# Designing a minibinder against Rothia single-stranded DNA-binding protein

The site on this target, the single-stranded DNA-binding protein of Rothia, is mostly β-strand, with aromatic side chains scattered among polar and charged ones. A helical binder must cover the greasy patches without stranding polar groups that water would otherwise satisfy. All structures and binding outcomes here were computed predictions, not measurements.

Target sequence: MTLAPIAGFIGTDIQMQDTETSTVARFRVGSTDRYRNAQGDWVERETFWVTCQAWGSLARRIHREVKKGDGVLLLGRWEQSNYEQDGQRKSARFVTVEHIGLDMAIPDRTERQAAPPTQPPAQQEAAPAANAEVENPL

Starting 72-residue binder: SEESEEDEEDAQELVDLYAMLAYYERLLKKAEGGGGDAEQKQLRELIQFVKKQIKEIKERMKRRREEAEEAQ

This is the structural model for those sequences.
């Protein structure tokens, strides 16, 4: 297992540090899974938030091309950080992004604002597209 | 409340920054054991920037508390 897949929405502005020797972008991705309940209705689970960083030219391209609210697909490596805040030991996981793109399966910001919110999807046949989104197993 | 939302956003930003700081410090320690000088310089610059951001956020949160106390 080399890279972890994450699908979701950009939930923050892209924070970028661009110094003479360092370029890093930081942002959070929210991933919300859906399932069909016993009544046949789609139900959303609680949003899983992932903190992401990217380095170098990828960071610059993300900062230029990706905005808060965009749907994204990414592949990255999980990192573990153990730290201390206000005298308390804490830990967090975040992802170092290696690949990222806009998710064509998620309508962009303009399309979401224009589309009727209650229109039933014509693709509710047993198509597996909704199951392709992956929750973080941890 | 508006102050509660700003404080929550700043608190989450601090969590992210402390986590990144500790991660970069660990990478720097590893690089000092066998990494190149350019990598060490890059990591020291990142650490410095993150520390500056932490300080700025803490100052912003303190200023908001002081302003709220004066308004009452």
């Amino acid at each position: 297992m080399t890279l972890a897949p994450i699908a979701g929405f950009i939930g923050t502005d892209i924070q970028m540090q661009d110094t003479e020797t360092s370029t890093v972008a930081r942002f959070r991705v929210g991933s919300t899974d859906r399932y069909r309940n016993a009544q046949g209705d789609w139900v959303e689970r609680e949003t899983f938030w992932v903190t992401c960083q990217a380095w170098g030219s990828l960071a610059r391209r993300i900062h230029r091309e990706v905005k808060k609210g965009d749907g994204v697909l990414l592949l990255g490596r999980w990192e573990q950080s153990n730290y201390e805040q206000d005298g308390q030991r804490k830990s967090a996981r975040f992802v170092t992004v290696e690949h990222i793109g806009l998710d064509m399966a998620i309508p962009d910001r303009t399309e979401r604002q224009a589309a009727p919110p209650t229109q039933p999807p014509a693709q509710q046949e047993a198509a597996p597209a909704a199951n392709a989104e992956v929750e973080n197993p941890l | 409340s508006e102050e509660s939302e700003e404080d929550e956003e700043d608190a989450q930003e601090l969590v992210d920054l402390y986590a990144m700081l500790a991660y970069y410090e660990r990478l720097l320690k590893k690089a000092e054991g066998g990494g190149g000088d350019a990598e060490q310089k890059q990591l020291r610059e990142l650490i410095q920037f993150v520390k500056k951001q932490i300080k700025e956020i803490k100052e912003r949160m303190k200023r908001r508390r002081e302003e709220a106390e004066e308004a009452q």

Each mutant was built on the best design so far and compared with it. Substitutions always refer to the binder.

## E45D and L46F

In helix 2, E45 hydrogen-bonded to target T19 and T21, near the like-charged E20, while L46 rested against target V24 and W55. The mutant ranked lower and was dropped. D45 lost the T19 hydrogen bond, and F46 kept leucine's partners. Either shorter reach or extra bulk could have been responsible.

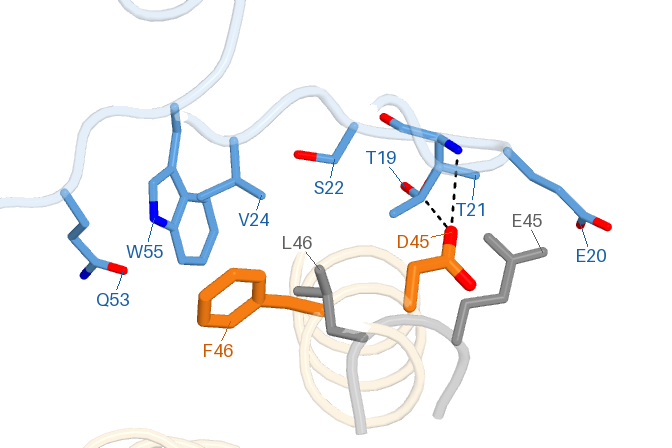
E45D and L46F near target T19, T21, V24 and W55, with old side chains gray, new ones orange and target residues blue. Dashes in these pictures mark polar contacts in a single prediction; the text counts only contacts that most of the models share.

## F49S

F49, in helix 2, lay against target Q17. Serine outperformed it in silico and was carried forward. S49 hydrogen-bonded to Q17, suggesting that this amide preferred a polar partner to a bulky ring.

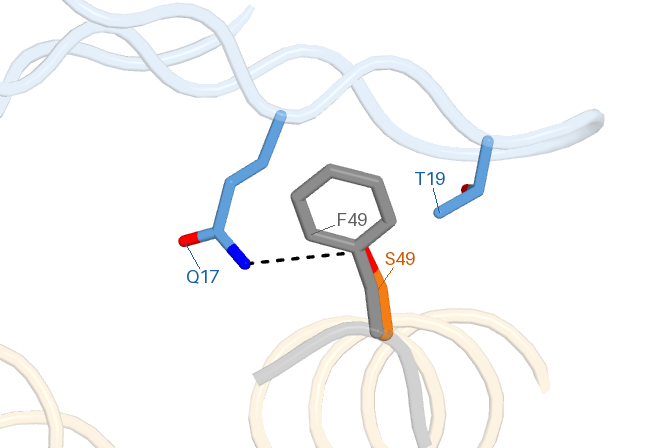
F49S beside target Q17 and T19.

## Y23I

Y23, in helix 1, touched target F94 and E79 and hydrogen-bonded to the latter. Predicted affinity was far lower with isoleucine, so tyrosine stayed. No reliable binding pose emerged. A short, branched side chain probably could replace neither the ring's surface nor its hydroxyl.

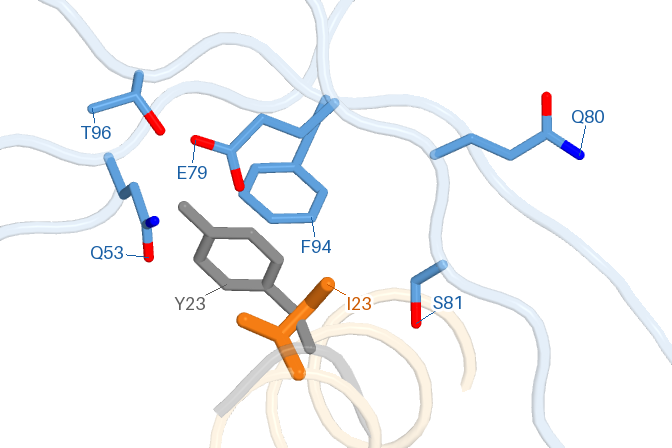
Y23I with target E79 and F94.

## Y24K and E45Q

Y24, in helix 1, hydrogen-bonded to target Q53 and leaned against W55; E45 engaged the target's T19–T21 loop. This mutant ranked far lower and was discarded. It could not be placed confidently on the target. Losing the aromatic contact was a plausible cause, but the substitutions were not separated.

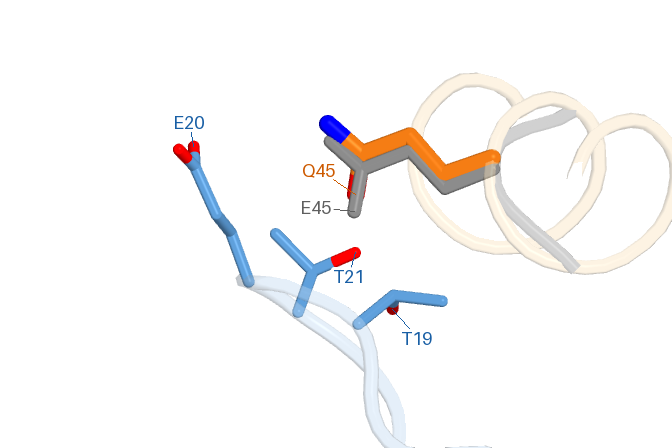
E45Q near target T19, E20 and T21, with the mutant laid onto the earlier design's pose.

## A22W and Y23N

In helix 1, A22 touched target Y83, and Y23 met E79 and F94. Together the substitutions were expected to hurt binding, and neither was kept. W22 spread across target S81, N82 and Y83, hydrogen-bonding to the N82 backbone, and binder K58 gained a salt bridge to target D86. However, N23 touched only F94, and binder R26 lost its hydrogen bond to the target Q80 backbone. The losses apparently outweighed the gains.

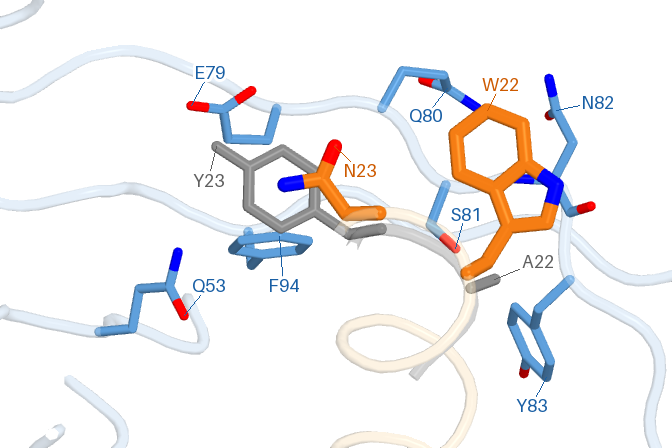
A22W and Y23N with target E79, S81, N82, Y83 and F94.

## Y24R

This mutant changed only Y24, the partner of target Q53 and W55. It underperformed badly in silico and was set aside. As with the lysine mutant, the pose was uncertain. A flexible cation seemed a poor replacement for a rigid ring bearing a hydroxyl.

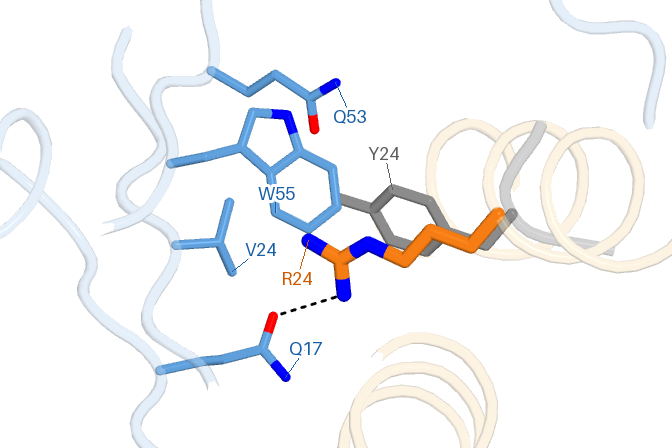
Y24R near target Q53 and W55.

## A19M and E39R

A19, in helix 1, touched target Y83 and made a backbone hydrogen bond with S81. E39, in helix 2, had no lasting partner on the target. Predicted affinity was higher, and both substitutions were retained. M19 kept alanine's contacts and also reached target T51, A92 and F94, while R39 stayed unengaged. Methionine filling a largely nonpolar space was the likelier explanation, although it was not tested alone.

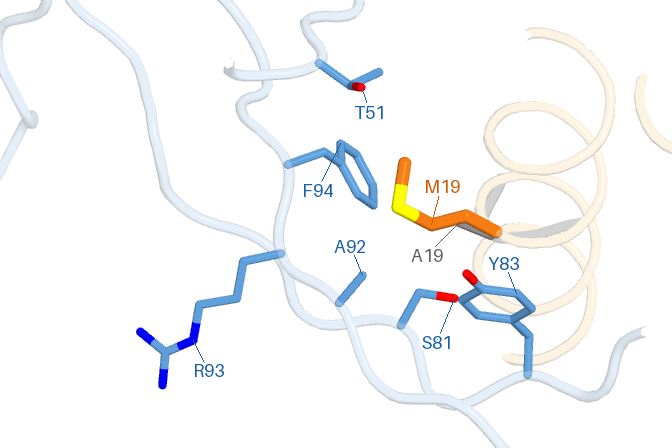
A19M among target T51, S81, Y83, A92 and F94.

## V15D and E45D

V15, in helix 1, only grazed target Y83 and Q85, while E45 hydrogen-bonded to target T19 and T21. The mutant ranked higher and became the best design so far. D15 hydrogen-bonded to Y83 and formed a salt bridge with target K90. D45 kept a hydrogen bond to T21 and was no longer close to target E20. New charge pairing or reduced repulsion could have helped; since E45D had also appeared in a lower-ranked mutant, its own effect remained unclear.

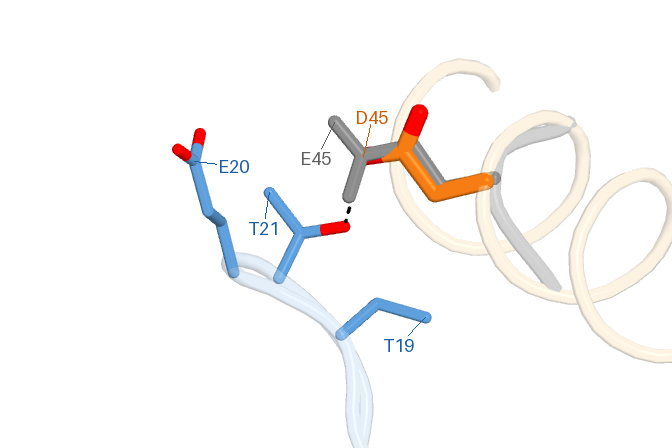
E45D beside target T19, E20 and T21.

## M19R and A22T

M19 nestled among target T51, Y83, A92 and F94, and A22 touched Y83. The pair was expected to hurt binding severely and was rejected. T22 still met Y83, but R19 lost T51 and F94 and brought its positive charge near target R28. Repulsion and poorer packing probably contributed, though threonine may have shared the blame.

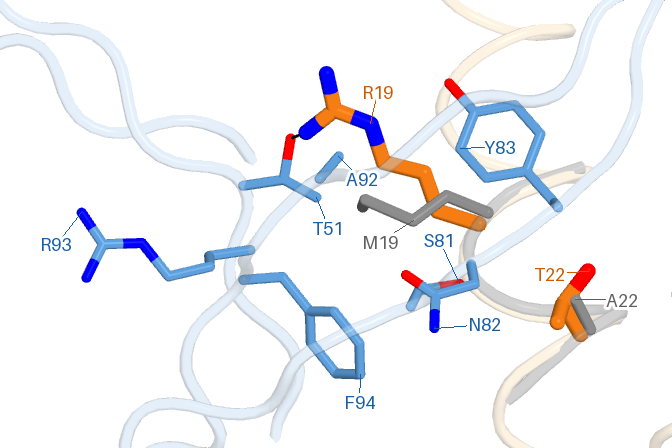
M19R and A22T with target T51, Y83, A92 and F94.

## M20Q

M20, in helix 1, lay against target Q53 and F94. Glutamine underperformed in silico, so methionine remained. Q20 hydrogen-bonded to target R26 and Q53 but left F94, and binder L46 and V50 lost their packing with target Q17. The new hydrogen bonds apparently did not repay the lost nonpolar contact.

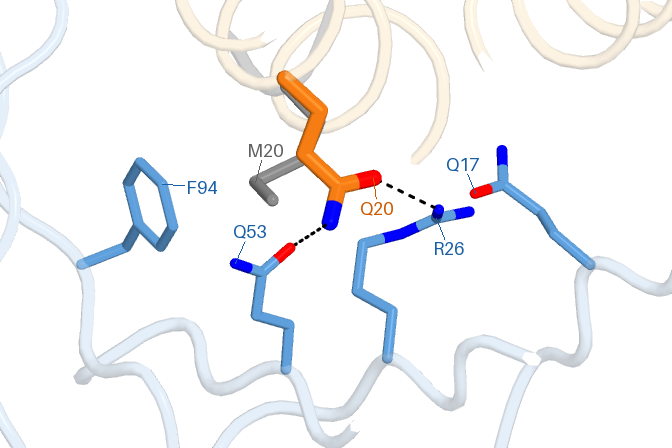
M20Q with target R26, Q53 and F94.

## E8R and G34A

Neither E8, in helix 1, nor G34, in the loop between helices, touched the target consistently. The ranking was essentially unchanged, and the substitutions were not adopted. R8 and A34 found no stable partners either, which fitted their location outside the interface.

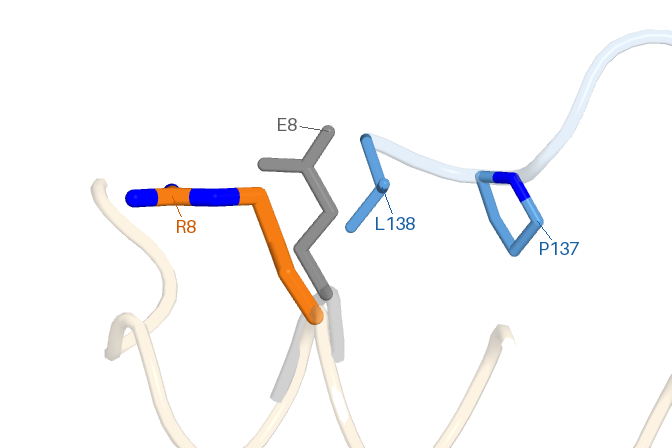
E8R with target P137 and L138.

## A38K

A38, in helix 2, also lay off the interface. Lysine made no appreciable difference to predicted affinity and was not carried forward. K38 likewise engaged nothing persistently, so its charge presumably faced solvent.

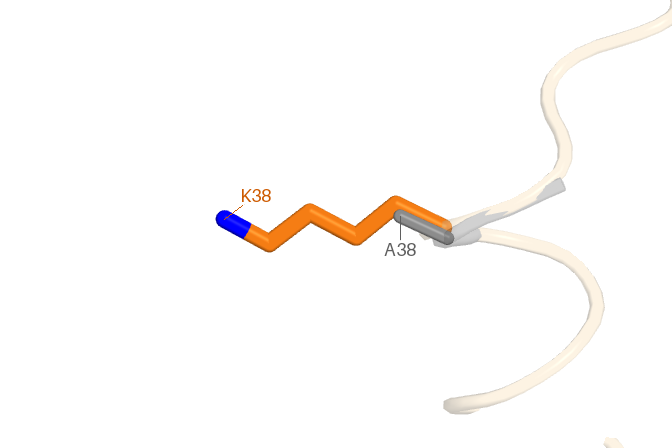
A38K, with no target residue close enough to be drawn.

## M19Q

Here M19, which contacted target T51, Y83, A92 and F94, was replaced on its own. The mutant ranked lower, leaving methionine in place. Q19 kept most of these neighbours but lost T51. Because glutamine is similar in length, the result suggested that this space favored a nonpolar side chain, consistent with the arginine mutant.

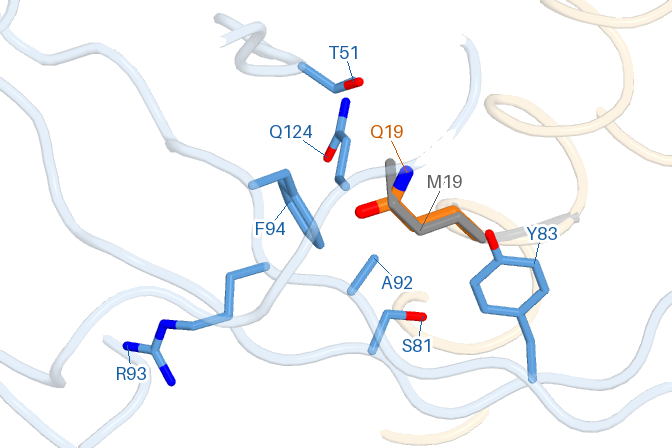
M19Q among target T51, Y83, A92 and F94, with the old binder laid onto the new pose.

## M19Q and Y23F

M19 and Y23 both touched target F94. Y23 also lay against target E79, though the best design so far no longer showed that hydrogen bond. Predicted affinity was much lower, and the mutant was dropped. Q19 now missed both T51 and F94, while F23 kept tyrosine's neighbours. The penalty exceeded that of M19Q alone, implicating the missing hydroxyl, at least in this combination; the contacts at position 23 did not explain why.

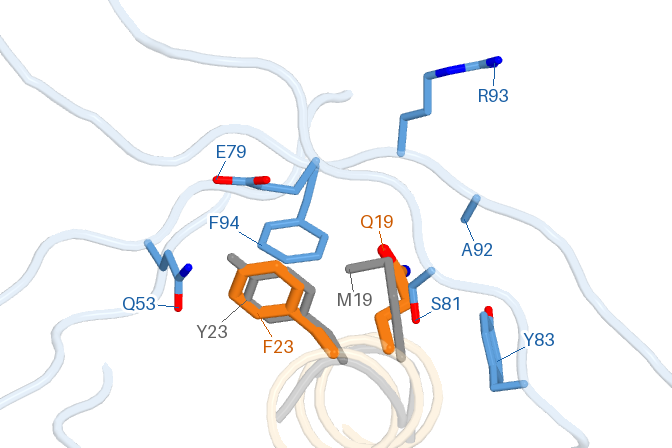
M19Q and Y23F with target E79, Y83, A92 and F94.

## D16Q and Y23R

D16, in helix 1, formed a salt bridge with target R28 and a hydrogen bond with T51; Y23 rested against target E79 and F94. This mutant ranked far lower and was not kept. No trustworthy pose was found. Removing the acid, the ring or both could have undermined the interface.

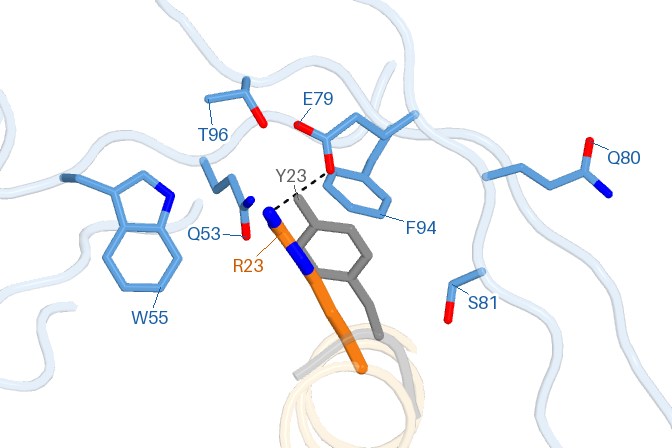
Y23R near target E79 and F94.

## L46M

L46 touched target Q17, V24 and W55. Methionine was expected to hurt binding, so leucine stayed. M46 reached target S22 but lost W55, and binder V50 lost its packing against Q17. Leucine's compact, branched shape probably fitted this patch better.

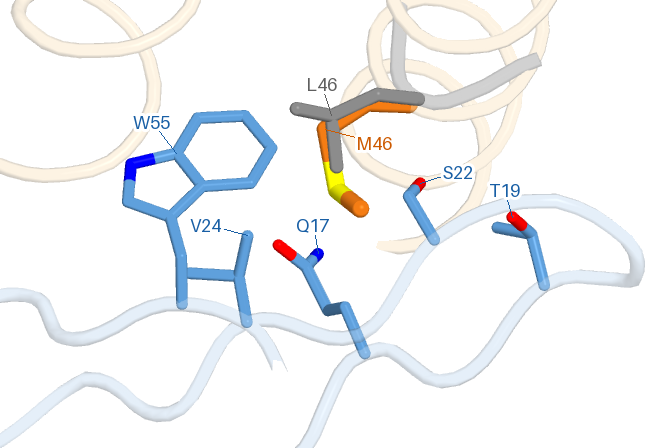
L46M with target Q17, S22, V24 and W55.

## The final design

The best design overall carried V15D, A19M, E39R, E45D and F49S. It ranked far higher than the start, with a confidently predicted interface.

Final sequence: SEESEEDEEDAQELDDLYMMLAYYERLLKKAEGGGGDARQKQLRDLIQSVKKQIKEIKERMKRRREEAEEAQ

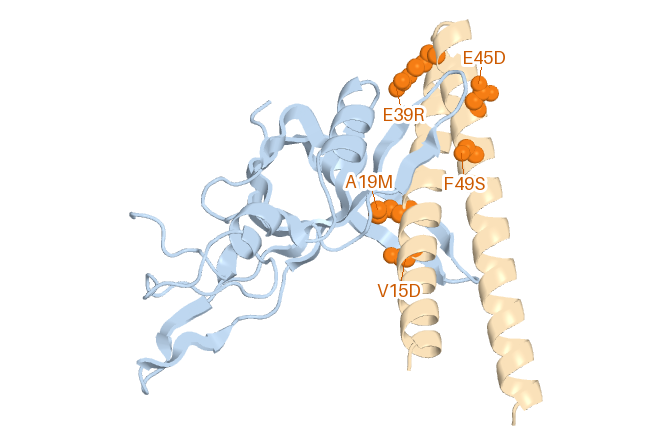
The final complex, with the target pale blue, the binder pale orange and side chains that differ from the start as orange spheres.

## What this target wants

The predictions favored a nonpolar and aromatic core on binder helix 1: M19 among target T51, Y83, A92 and F94; M20 against target F94; Y23 across target E79 and F94; and Y24 against target W55, hydrogen-bonded to Q53. From helix 2, leucine suited position 46, covering target V24 and W55.

Around that core, they favored matched polar groups, most clearly a small hydrogen-bonding residue at binder position 49 for target Q17. Binder acids D15, D16 and E13 paired with target K90, R28 and R26, respectively, and binder D45 hydrogen-bonded to target T21, though none of these was tested alone.

The changes to avoid, by these predictions, were polar replacements for either core methionine, positive charge near target R28, and replacement of either core tyrosine. Substitutions at binder positions 8, 34 and 38, away from the interface, offered no computed benefit.